# Mutating a nanobody against Streptococcus mutans FabZ

An arginine stands on a strand of the target, sharing a sheet surface with isoleucines, a phenylalanine and acidic side chains, bordered by polar loops. The target is a 3-hydroxyacyl-ACP dehydratase of the FabZ family from Streptococcus mutans, and the binder is a nanobody. All structures and binding outcomes here are computer predictions, not measurements.

Target sequence: MNDVRKKLKQRPPFLMVDRVIKADEDEVTCEKFVSENAAYLQGHFPEDPVFPGVLIIEFAAQSSMFLDFEKLGLEANNGYLANVEKFTFSELVRPGTILISRVHFKRVFGNFVITECEISDDQNNKVAKGILKFFIESKIN

Starting nanobody: QVQLQESGGGLVQPGGSLRLSCAASGSVSSILHMGWYRQPPGKQREWVATISDDDVIYYADSVKGRFAISRDNAKNTVYLQMNDLKPEDTAVYYCNAFDLDSTSWGQGTQVTVSS

Folding the sequences together gives this model.
Amino acid sequence: MNDVRKKLKQRPPFLMVDRVIKADEDEVTCEKFVSENAAYLQGHFPEDPVFPGVLIIEFAAQSSMFLDFEKLGLEANNGYLANVEKFTFSELVRPGTILISRVHFKRVFGNFVITECEISDDQNNKVAKGILKFFIESKIN
Amino acid sequence: QVQLQESGGGLVQPGGSLRLSCAASGSVSSILHMGWYRQPPGKQREWVATISDDDVIYYADSVKGRFAISRDNAKNTVYLQMNDLKPEDTAVYYCNAFDLDSTSWGQGTQVTVSS
């Protein structure tokens, strides 16, 4: 497992990836435990905590940064989420859930990187899927 | 596949302690997490505690400070030490194991806390 904090600039409470389970040439698998502690769950919702769908998107986006951008001449920790497409949510996510992301390169053109994301939980339910587009700055050579 | 066998349940007075065990067999090398859930009488199953294969531990707020999860890798066994038990802890306790392909459950062990 890689040390997530060495690769991502985000820090708690906005660090959404707990560990990288595996990373292949074109695909990564990451996990996140959804804890009960959450400032973001106090308001969403006080008597019925549900992990927000927008944070599932953020989990997918942070997971995407563990793909191998180096081989493309791109600097992964210097990029921006440019577009969210076709995200569908099929299960509510409650505290105590472990989320698993599977993210792979879908398309690369210039500084734009498109990833396809699938999110499941630790009971093998499909939670979400969608497409993310990033603008990622070139490495200076 | 992974097979799970719980043990250690029983009847205990409030304030007492119990230790649950969950022995795993089969394809145990692929397990990413093992943990405990419980189903109180007339309620839905709820999460209690989880331990990862790299020894990261999580607890539900209702049991923090009273329950401790641990693992013995040589025996492929996960334990739940339950201290300061309360009537609200009465439930069937289930062991769970997760890998990327599947989720496995034990058959459950009854814990009853009553005066």
């Amino acid at each position: 497992m890689n040390d997530v904090r060495k690769k991502l600039k985000q820090r708690p409470p906005f660090l959404m990836v707990d560990r990288v389970i595996k990373a292949d040439e074109d695909e990564v698998t990451c996990e996140k435990f959804v804890s009960e502690n959450a400032a973001y769950l106090q308001g969403h919702f006080p008597e019925d905590p549900v992990f927000p769908g927008v944070l599932i998107i953020e989990f997918a986006a942070q997971s995407s940064m563990f793909l191998d951008f180096e081989k493309l001449g791109l600097e992964a920790n210097n990029g921006y989420l440019a577009n969210v497409e076709k995200f569908t949510f099929s299960e509510l996510v409650r505290p105590g859930t472990i989320l698993i992301s599977r993210v792979h390169f879908k398309r690369v053109f210039g500084n734009f990187v498109i990833t396809e994301c699938e999110i499941s939980d630790d009971q093998n339910n499909k939670v979400a899927k969608g497409i993310l587009k990033f603008f990622i700055e070139s490495k200076i050579n | 596949q992974v097979q799970l066998q719980e043990s250690g349940g029983g009847l205990v007075q409030p304030g007492g302690s119990l230790r649950l065990s969950c022995a795993a067999s089969g394809s145990v090398s692929s397990i990413l997490h093992m943990g405990w859930y419980r189903q109180p009488p007339g309620k839905q199953r709820e999460w209690v505690a989880t331990i990862s294969d790299d020894d990261v531990i999580y607890y539900a707020d209702s049991v923090k400070g009273r329950f401790a999860i641990s693992r013995d890798n040589a025996k492929n066994t996960v334990y739940l030490q339950m201290n300061d038990l309360k009537p609200e802890d009465t439930a069937v306790y289930y062991c769970n194991a997760f890998d990327l392909d599947s989720t496995s459950w034990g058959q459950g062990t009854q814990v009853t806390v009553s005066s």

Numbering is sequential along each chain, not by an antibody scheme. Each round mutates the running best, and only predicted gains are carried forward.

## Round 1: D99T

Q: What follows from D99T, which removes a charge from CDR3?

A: It is predicted to be harmless, and is not kept. Binder Asp99 has no stable partner, and threonine only grazes target Asn124. Nearby, binder Leu100 loses its contact with target Ile100.

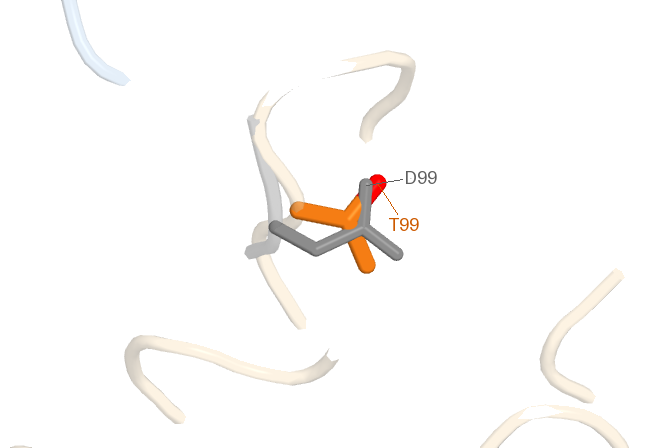
D99T, with the old side chain gray and the new one orange; target residues, otherwise blue, are too distant to appear. These views use one predicted model apiece and draw its polar contacts as dashes; some don't hold up in repeat predictions, and the text doesn't count them.

## Round 2: L32G and T50L

Q: How does the design fare with L32G in CDR1 and T50L in CDR2?

A: It scores far below the running best, with no reliable placement on the target. Binder Leu32 rests against target Ile21, and binder Thr50 skims target Ile98. Glycine may give up hydrophobic contact, or the larger leucine may crowd the sheet.

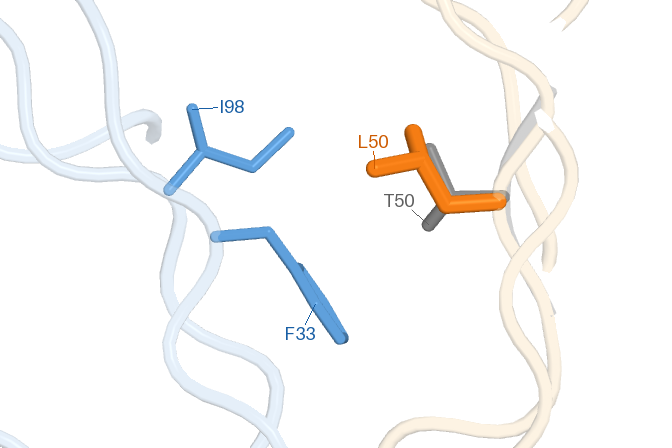
T50L, overlaid on the earlier pose, beside target Phe33 and Ile98.

## Round 3: Y58S and F98L

Q: What if Y58S in CDR2 and F98L in CDR3 replace two aromatic rings?

A: The predicted loss is large, and the binding position becomes uncertain. Binder Tyr58 lies against target Phe33, while binder Phe98 covers target Ile100 and Asp122. Smaller side chains probably cover less of this surface, though either mutation could be responsible.

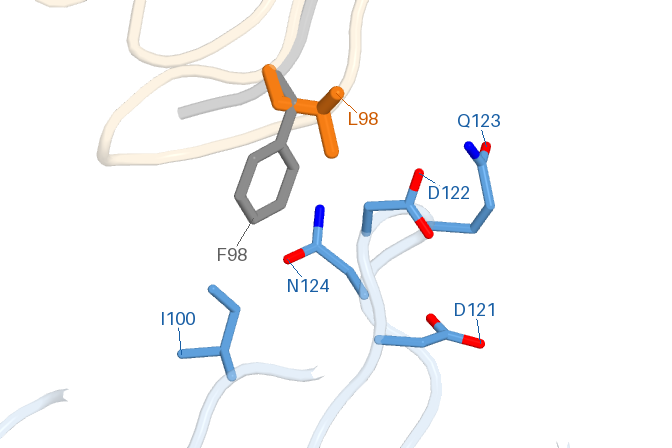
F98L, overlaid on the earlier pose, with target Ile100 and Asp121 through Asn124.

## Round 4: L100P and S102G

Q: How does CDR3 respond to L100P with S102G?

A: The pair is predicted to be very harmful, leaving no dependable complex. Binder Leu100 touches target Ile100 and forms a backbone hydrogen bond with target Arg102, while binder Ser102 brushes target Asn124. Proline lacks an amide hydrogen and glycine adds flexibility, so either could disturb the loop.

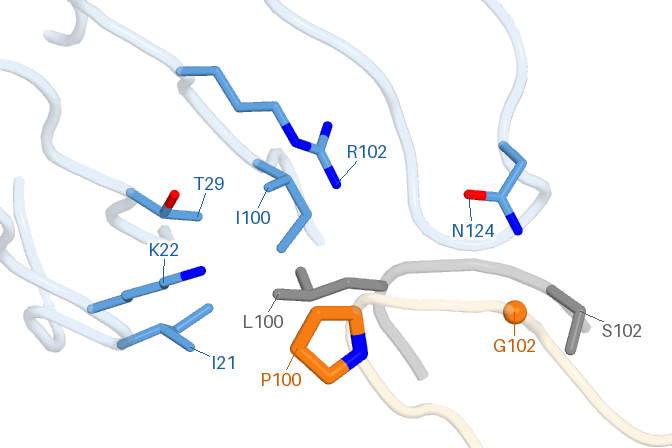
L100P and S102G among target Ile21, Thr29, Ile100, Arg102 and Asn124.

## Round 5: D54I

Q: What does D54I, an acid exchanged for a hydrophobic residue in CDR2, do?

A: The predicted effect is positive, and this becomes the running best. Binder Asp54 forms a salt bridge with target Arg19, whereas isoleucine leans against that arginine. Since binder Asp53 already pairs with the charge, nonpolar contact may be worth more than a second acid.

Elsewhere, binder Asp61 and Ser102 gain hydrogen bonds to target Asn37 and Asn124 respectively. Binder Thr103 trades its bond to the target Asp122 backbone for one to Gln123.

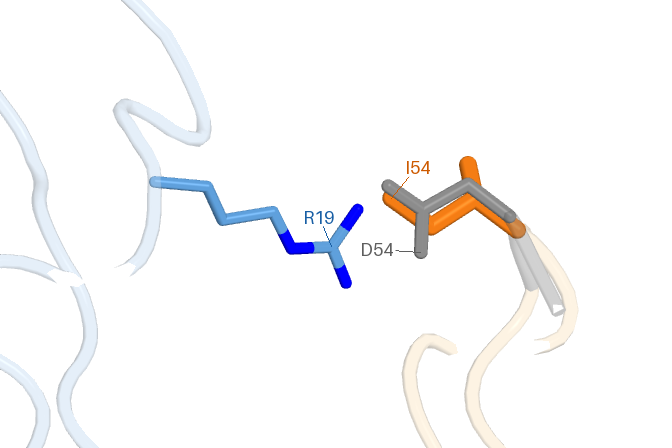
D54I next to target Arg19.

## Round 6: L100D

Q: What happens when L100D puts an acid into CDR3?

A: A large predicted loss follows, without a trustworthy pose. In the running best, binder Leu100 nestles against target Ile21 and Thr29 and keeps its backbone bond to target Arg102. Burying a carboxylate on that uncharged patch is probably costly.

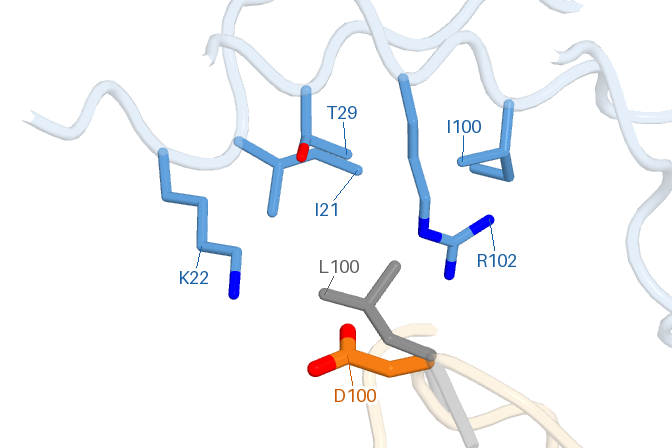
L100D, superimposed on the earlier pose, near target Ile21, Thr29 and Arg102.

## Round 7: H33I and D53F

Q: How do two hydrophobic replacements, H33I in CDR1 and D53F in CDR2, compare?

A: The variant scores far below the running best and cannot be placed reliably. Binder His33 hydrogen-bonds to target Glu31 and contacts target Ile98, while binder Asp53 pairs with target Arg19. Neither new side chain can supply those polar bonds, which may leave the target's charges unsatisfied.

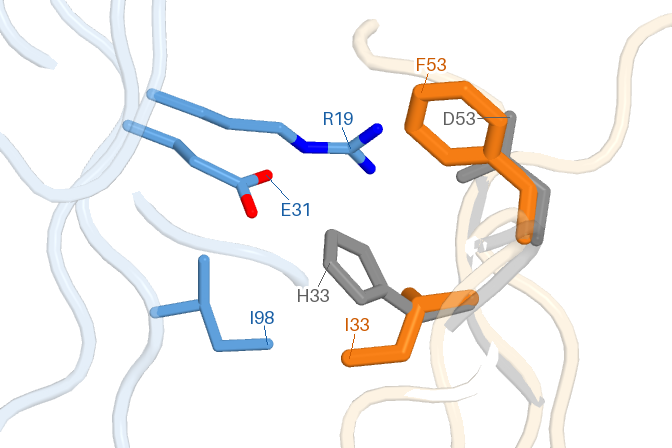
H33I and D53F, overlaid on the earlier pose, with target Arg19, Glu31 and Ile98.

## Round 8: Y58R

Q: What is the effect of a positive charge in CDR2 from Y58R?

A: It scores about level with the running best and is set aside. Arginine preserves the tyrosine's contact with target Phe33 and adds a salt bridge to target Asp18. The cost of stripping water from both charges may offset the new bond.

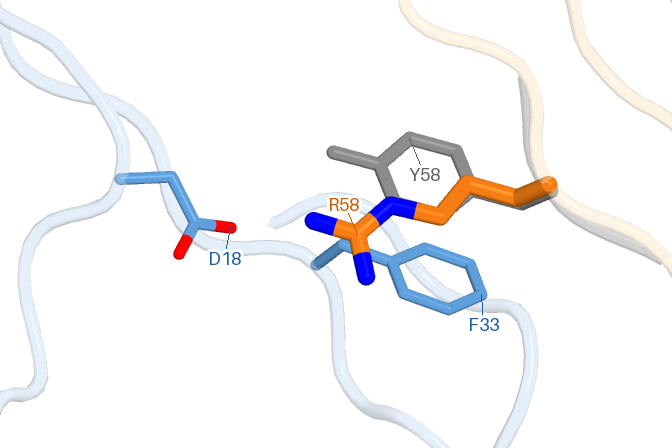
Y58R beside target Asp18 and Phe33.

## Round 9: L100H

Q: What about a polar ring in CDR3, through L100H?

A: The predicted effect is strongly negative, and no convincing pose emerges. Histidine is flatter and more polar than leucine, and probably fits target Ile21 and Thr29 poorly. Together with L100D, this suggests a preference for an aliphatic side chain.

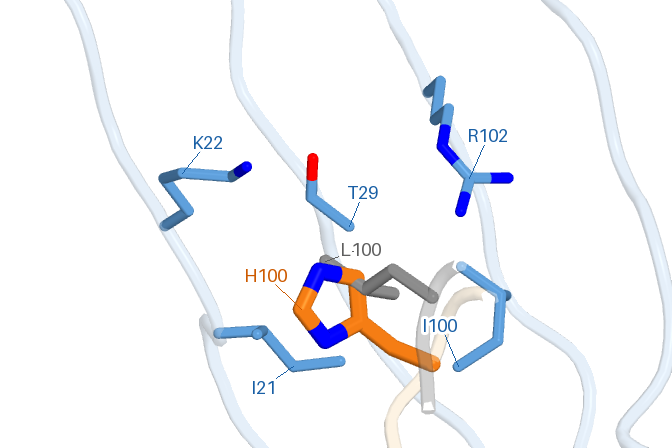
L100H with target Ile21, Lys22, Thr29, Ile100 and Arg102.

## Round 10: D99T and D101K

Q: What comes of replacing two CDR3 acids with D99T and D101K?

A: The pair is predicted to be helpful and joins the running best. Binder Thr99 makes a backbone hydrogen bond to target Asn124, which the aspartate only brushes. Binder position 101 grazes that asparagine both before and after. Binder Thr103 exchanges its bond to target Gln123 for bonds to Asn124 and the Asp122 backbone.

A less negative CDR3 may sit more comfortably beside this acidic target loop. D99T alone is neutral on the starting design and D101K is untested alone, so neither earns separate credit.

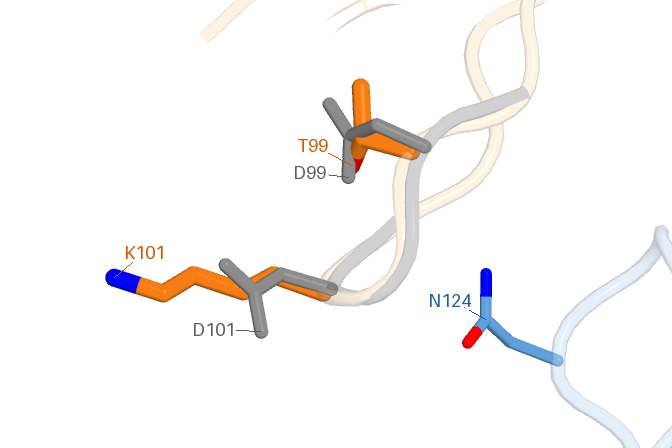
D99T and D101K near target Asn124.

## Round 11: V28T and I54D

Q: Where do V28T in CDR1 and the reversion I54D in CDR2 lead?

A: They bring a large predicted loss and an unresolved pose. Binder Val28 has no lasting target contact, while binder Ile54 lies against target Arg19. Undoing that packing plausibly contributes, but the starting design docks with Asp54, so the contacts do not explain the size of the drop.

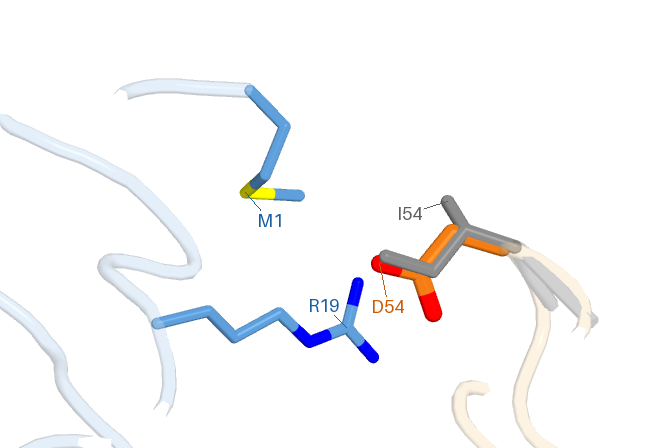
I54D, superimposed on the earlier pose, with target Met1 and Arg19.

## Round 12: H33F and D53E

Q: How do H33F in CDR1 and D53E in CDR2, retaining a ring and an acid, perform?

A: They are predicted to be very harmful, with no secure placement. Phenylalanine cannot reproduce the histidine's hydrogen bond to target Glu31, and glutamate's extra length may misalign the salt bridge to target Arg19. Either could account for the result.

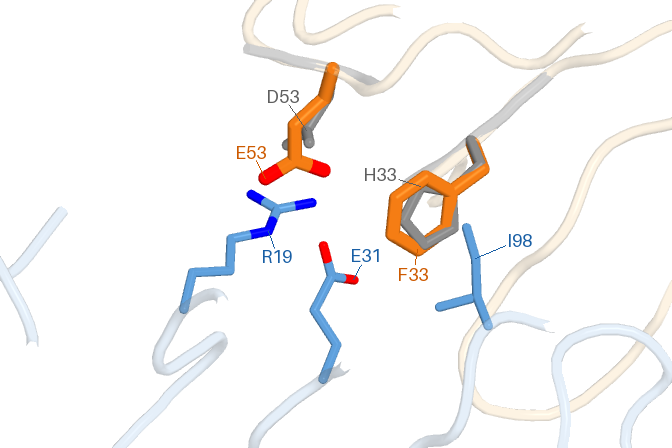
H33F and D53E, overlaid on the earlier pose, facing target Arg19, Glu31 and Ile98.

## Round 13: D53G and Y58G

Q: What results from two glycines in CDR2, D53G and Y58G?

A: The design scores far below the running best, and its position is uncertain. The side chains that meet target Arg19 and Phe33 are both gone, and the glycines may also loosen the loop.

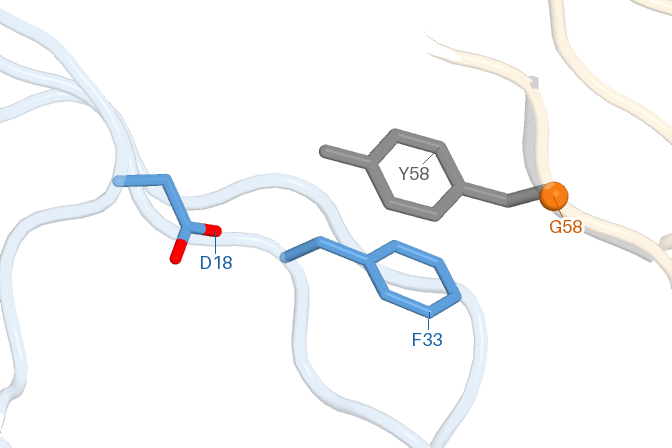
Y58G, superimposed on the earlier pose, by target Asp18 and Phe33.

## Round 14: L32Q and K101Q

Q: And two glutamines, L32Q in CDR1 and K101Q in CDR3?

A: The predicted effect is sharply negative, with no credible complex. Binder Lys101 only skims target Asn124, although its charge could matter. Binder Leu32 gives target Ile21 a hydrophobic partner, which glutamine may replace poorly. That fits round 2, but neither round isolates the leucine.

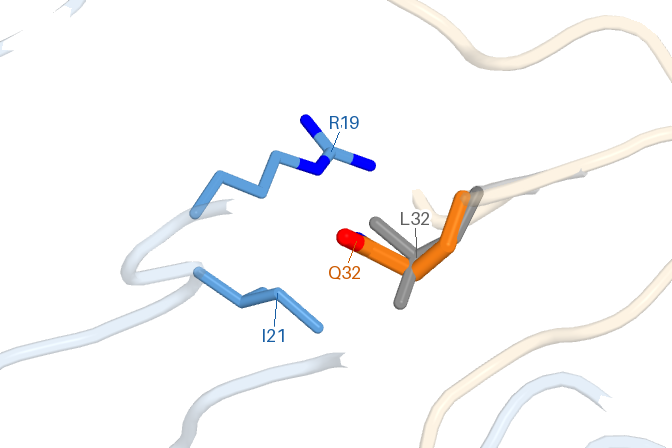
L32Q alongside target Arg19 and Ile21.

## Round 15: Y58E

Q: What does a negative charge in CDR2 from Y58E do?

A: It produces a large predicted loss. Glutamate still contacts target Phe33 and adds a hydrogen bond to target Ser35. However, binder Thr99 and Ser102 lose their backbone bonds to target Asn124, and binder Tyr37 switches from target Gln123 to Asp122. Repulsion from target Asp18, which arginine reaches from this position, may shift the nanobody.

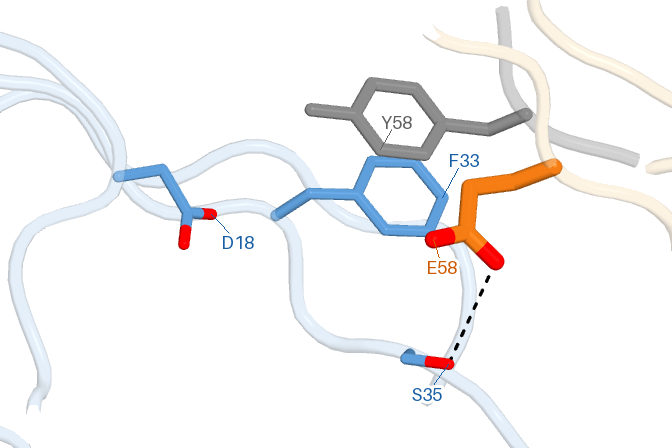
Y58E with target Asp18, Phe33 and Ser35.

## Round 16: M34T and Y58R

Q: How does M34T in CDR1 combine with Y58R in CDR2?

A: The combination scores above the running best and replaces it. Binder Arg58 again keeps the contact with target Phe33 and adds a salt bridge to target Asp18. Neither methionine nor threonine at binder position 34 steadily touches the target. Y58R alone is neutral in round 8, so the gain may depend on an indirect effect of Thr34 or on the altered CDR3; the contacts do not settle it.

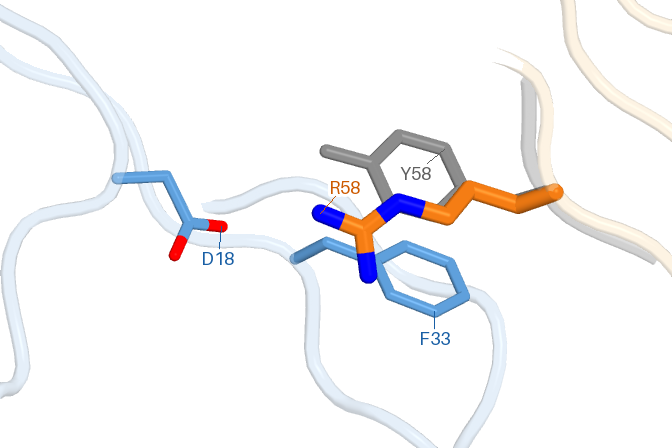
Y58R next to target Asp18 and Phe33.

## Round 17: S52A and S102P

Q: What follows when S52A in CDR2 and S102P in CDR3 replace two serines?

A: The pair is predicted to be very harmful, and no reliable pose remains. Binder Ser52 lightly touches target Arg19, while binder Ser102 makes a backbone hydrogen bond to target Asn124. Proline could disrupt that backbone geometry, though loss of the Ser52 hydroxyl may also matter.

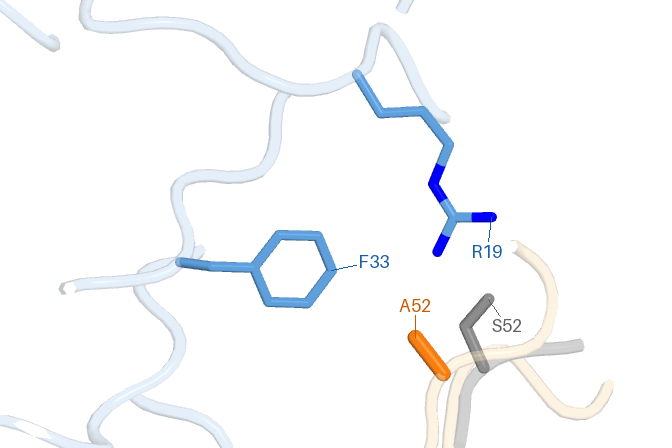
S52A near target Arg19 and Phe33.

## The resulting design

The overall best comes from round 16 and carries M34T, D54I, Y58R, D99T and D101K. It scores far above the start, and its predicted interface is moderately confident.

Final nanobody: QVQLQESGGGLVQPGGSLRLSCAASGSVSSILHTGWYRQPPGKQREWVATISDIDVIRYADSVKGRFAISRDNAKNTVYLQMNDLKPEDTAVYYCNAFTLKSTSWGQGTQVTVSS

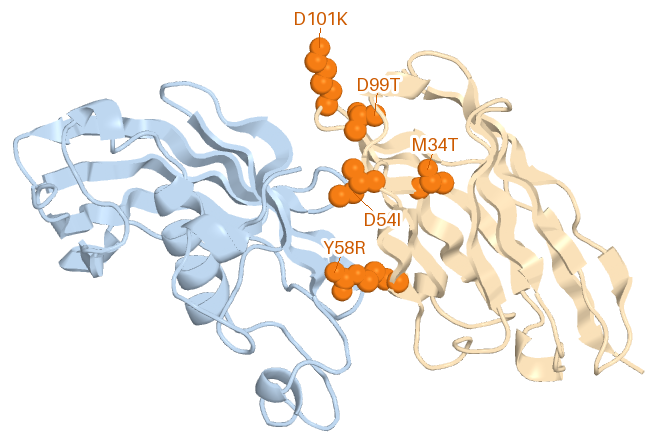
The final complex, with the target pale blue, the binder pale orange and side chains that differ from the start as orange spheres.

## What this target wants from a binder

On the sheet, the predictions favor hydrophobic cover: binder Leu32 and Leu100 on target Ile21, binder Phe98 on target Ile100, and binder Trp47, never varied, on target Phe33. The target's charges are met by binder His33 at Glu31 and by binder Asp53, with nonpolar Ile54 beside it, at Arg19. Binder position 58 suits tyrosine or arginine, the latter also reaching target Asp18.

At the target loop from Asp122 to Asn124, the predictions favor a less acidic CDR3 that hydrogen-bonds through binder Thr99, Ser102, Thr103 and Trp105.

They argue most directly against aspartate or histidine at binder position 100 and glutamate at 58. On the weaker evidence of paired mutations, they also discourage shrinking the hydrophobic contacts, replacing binder His33 and Asp53, and putting proline into CDR3.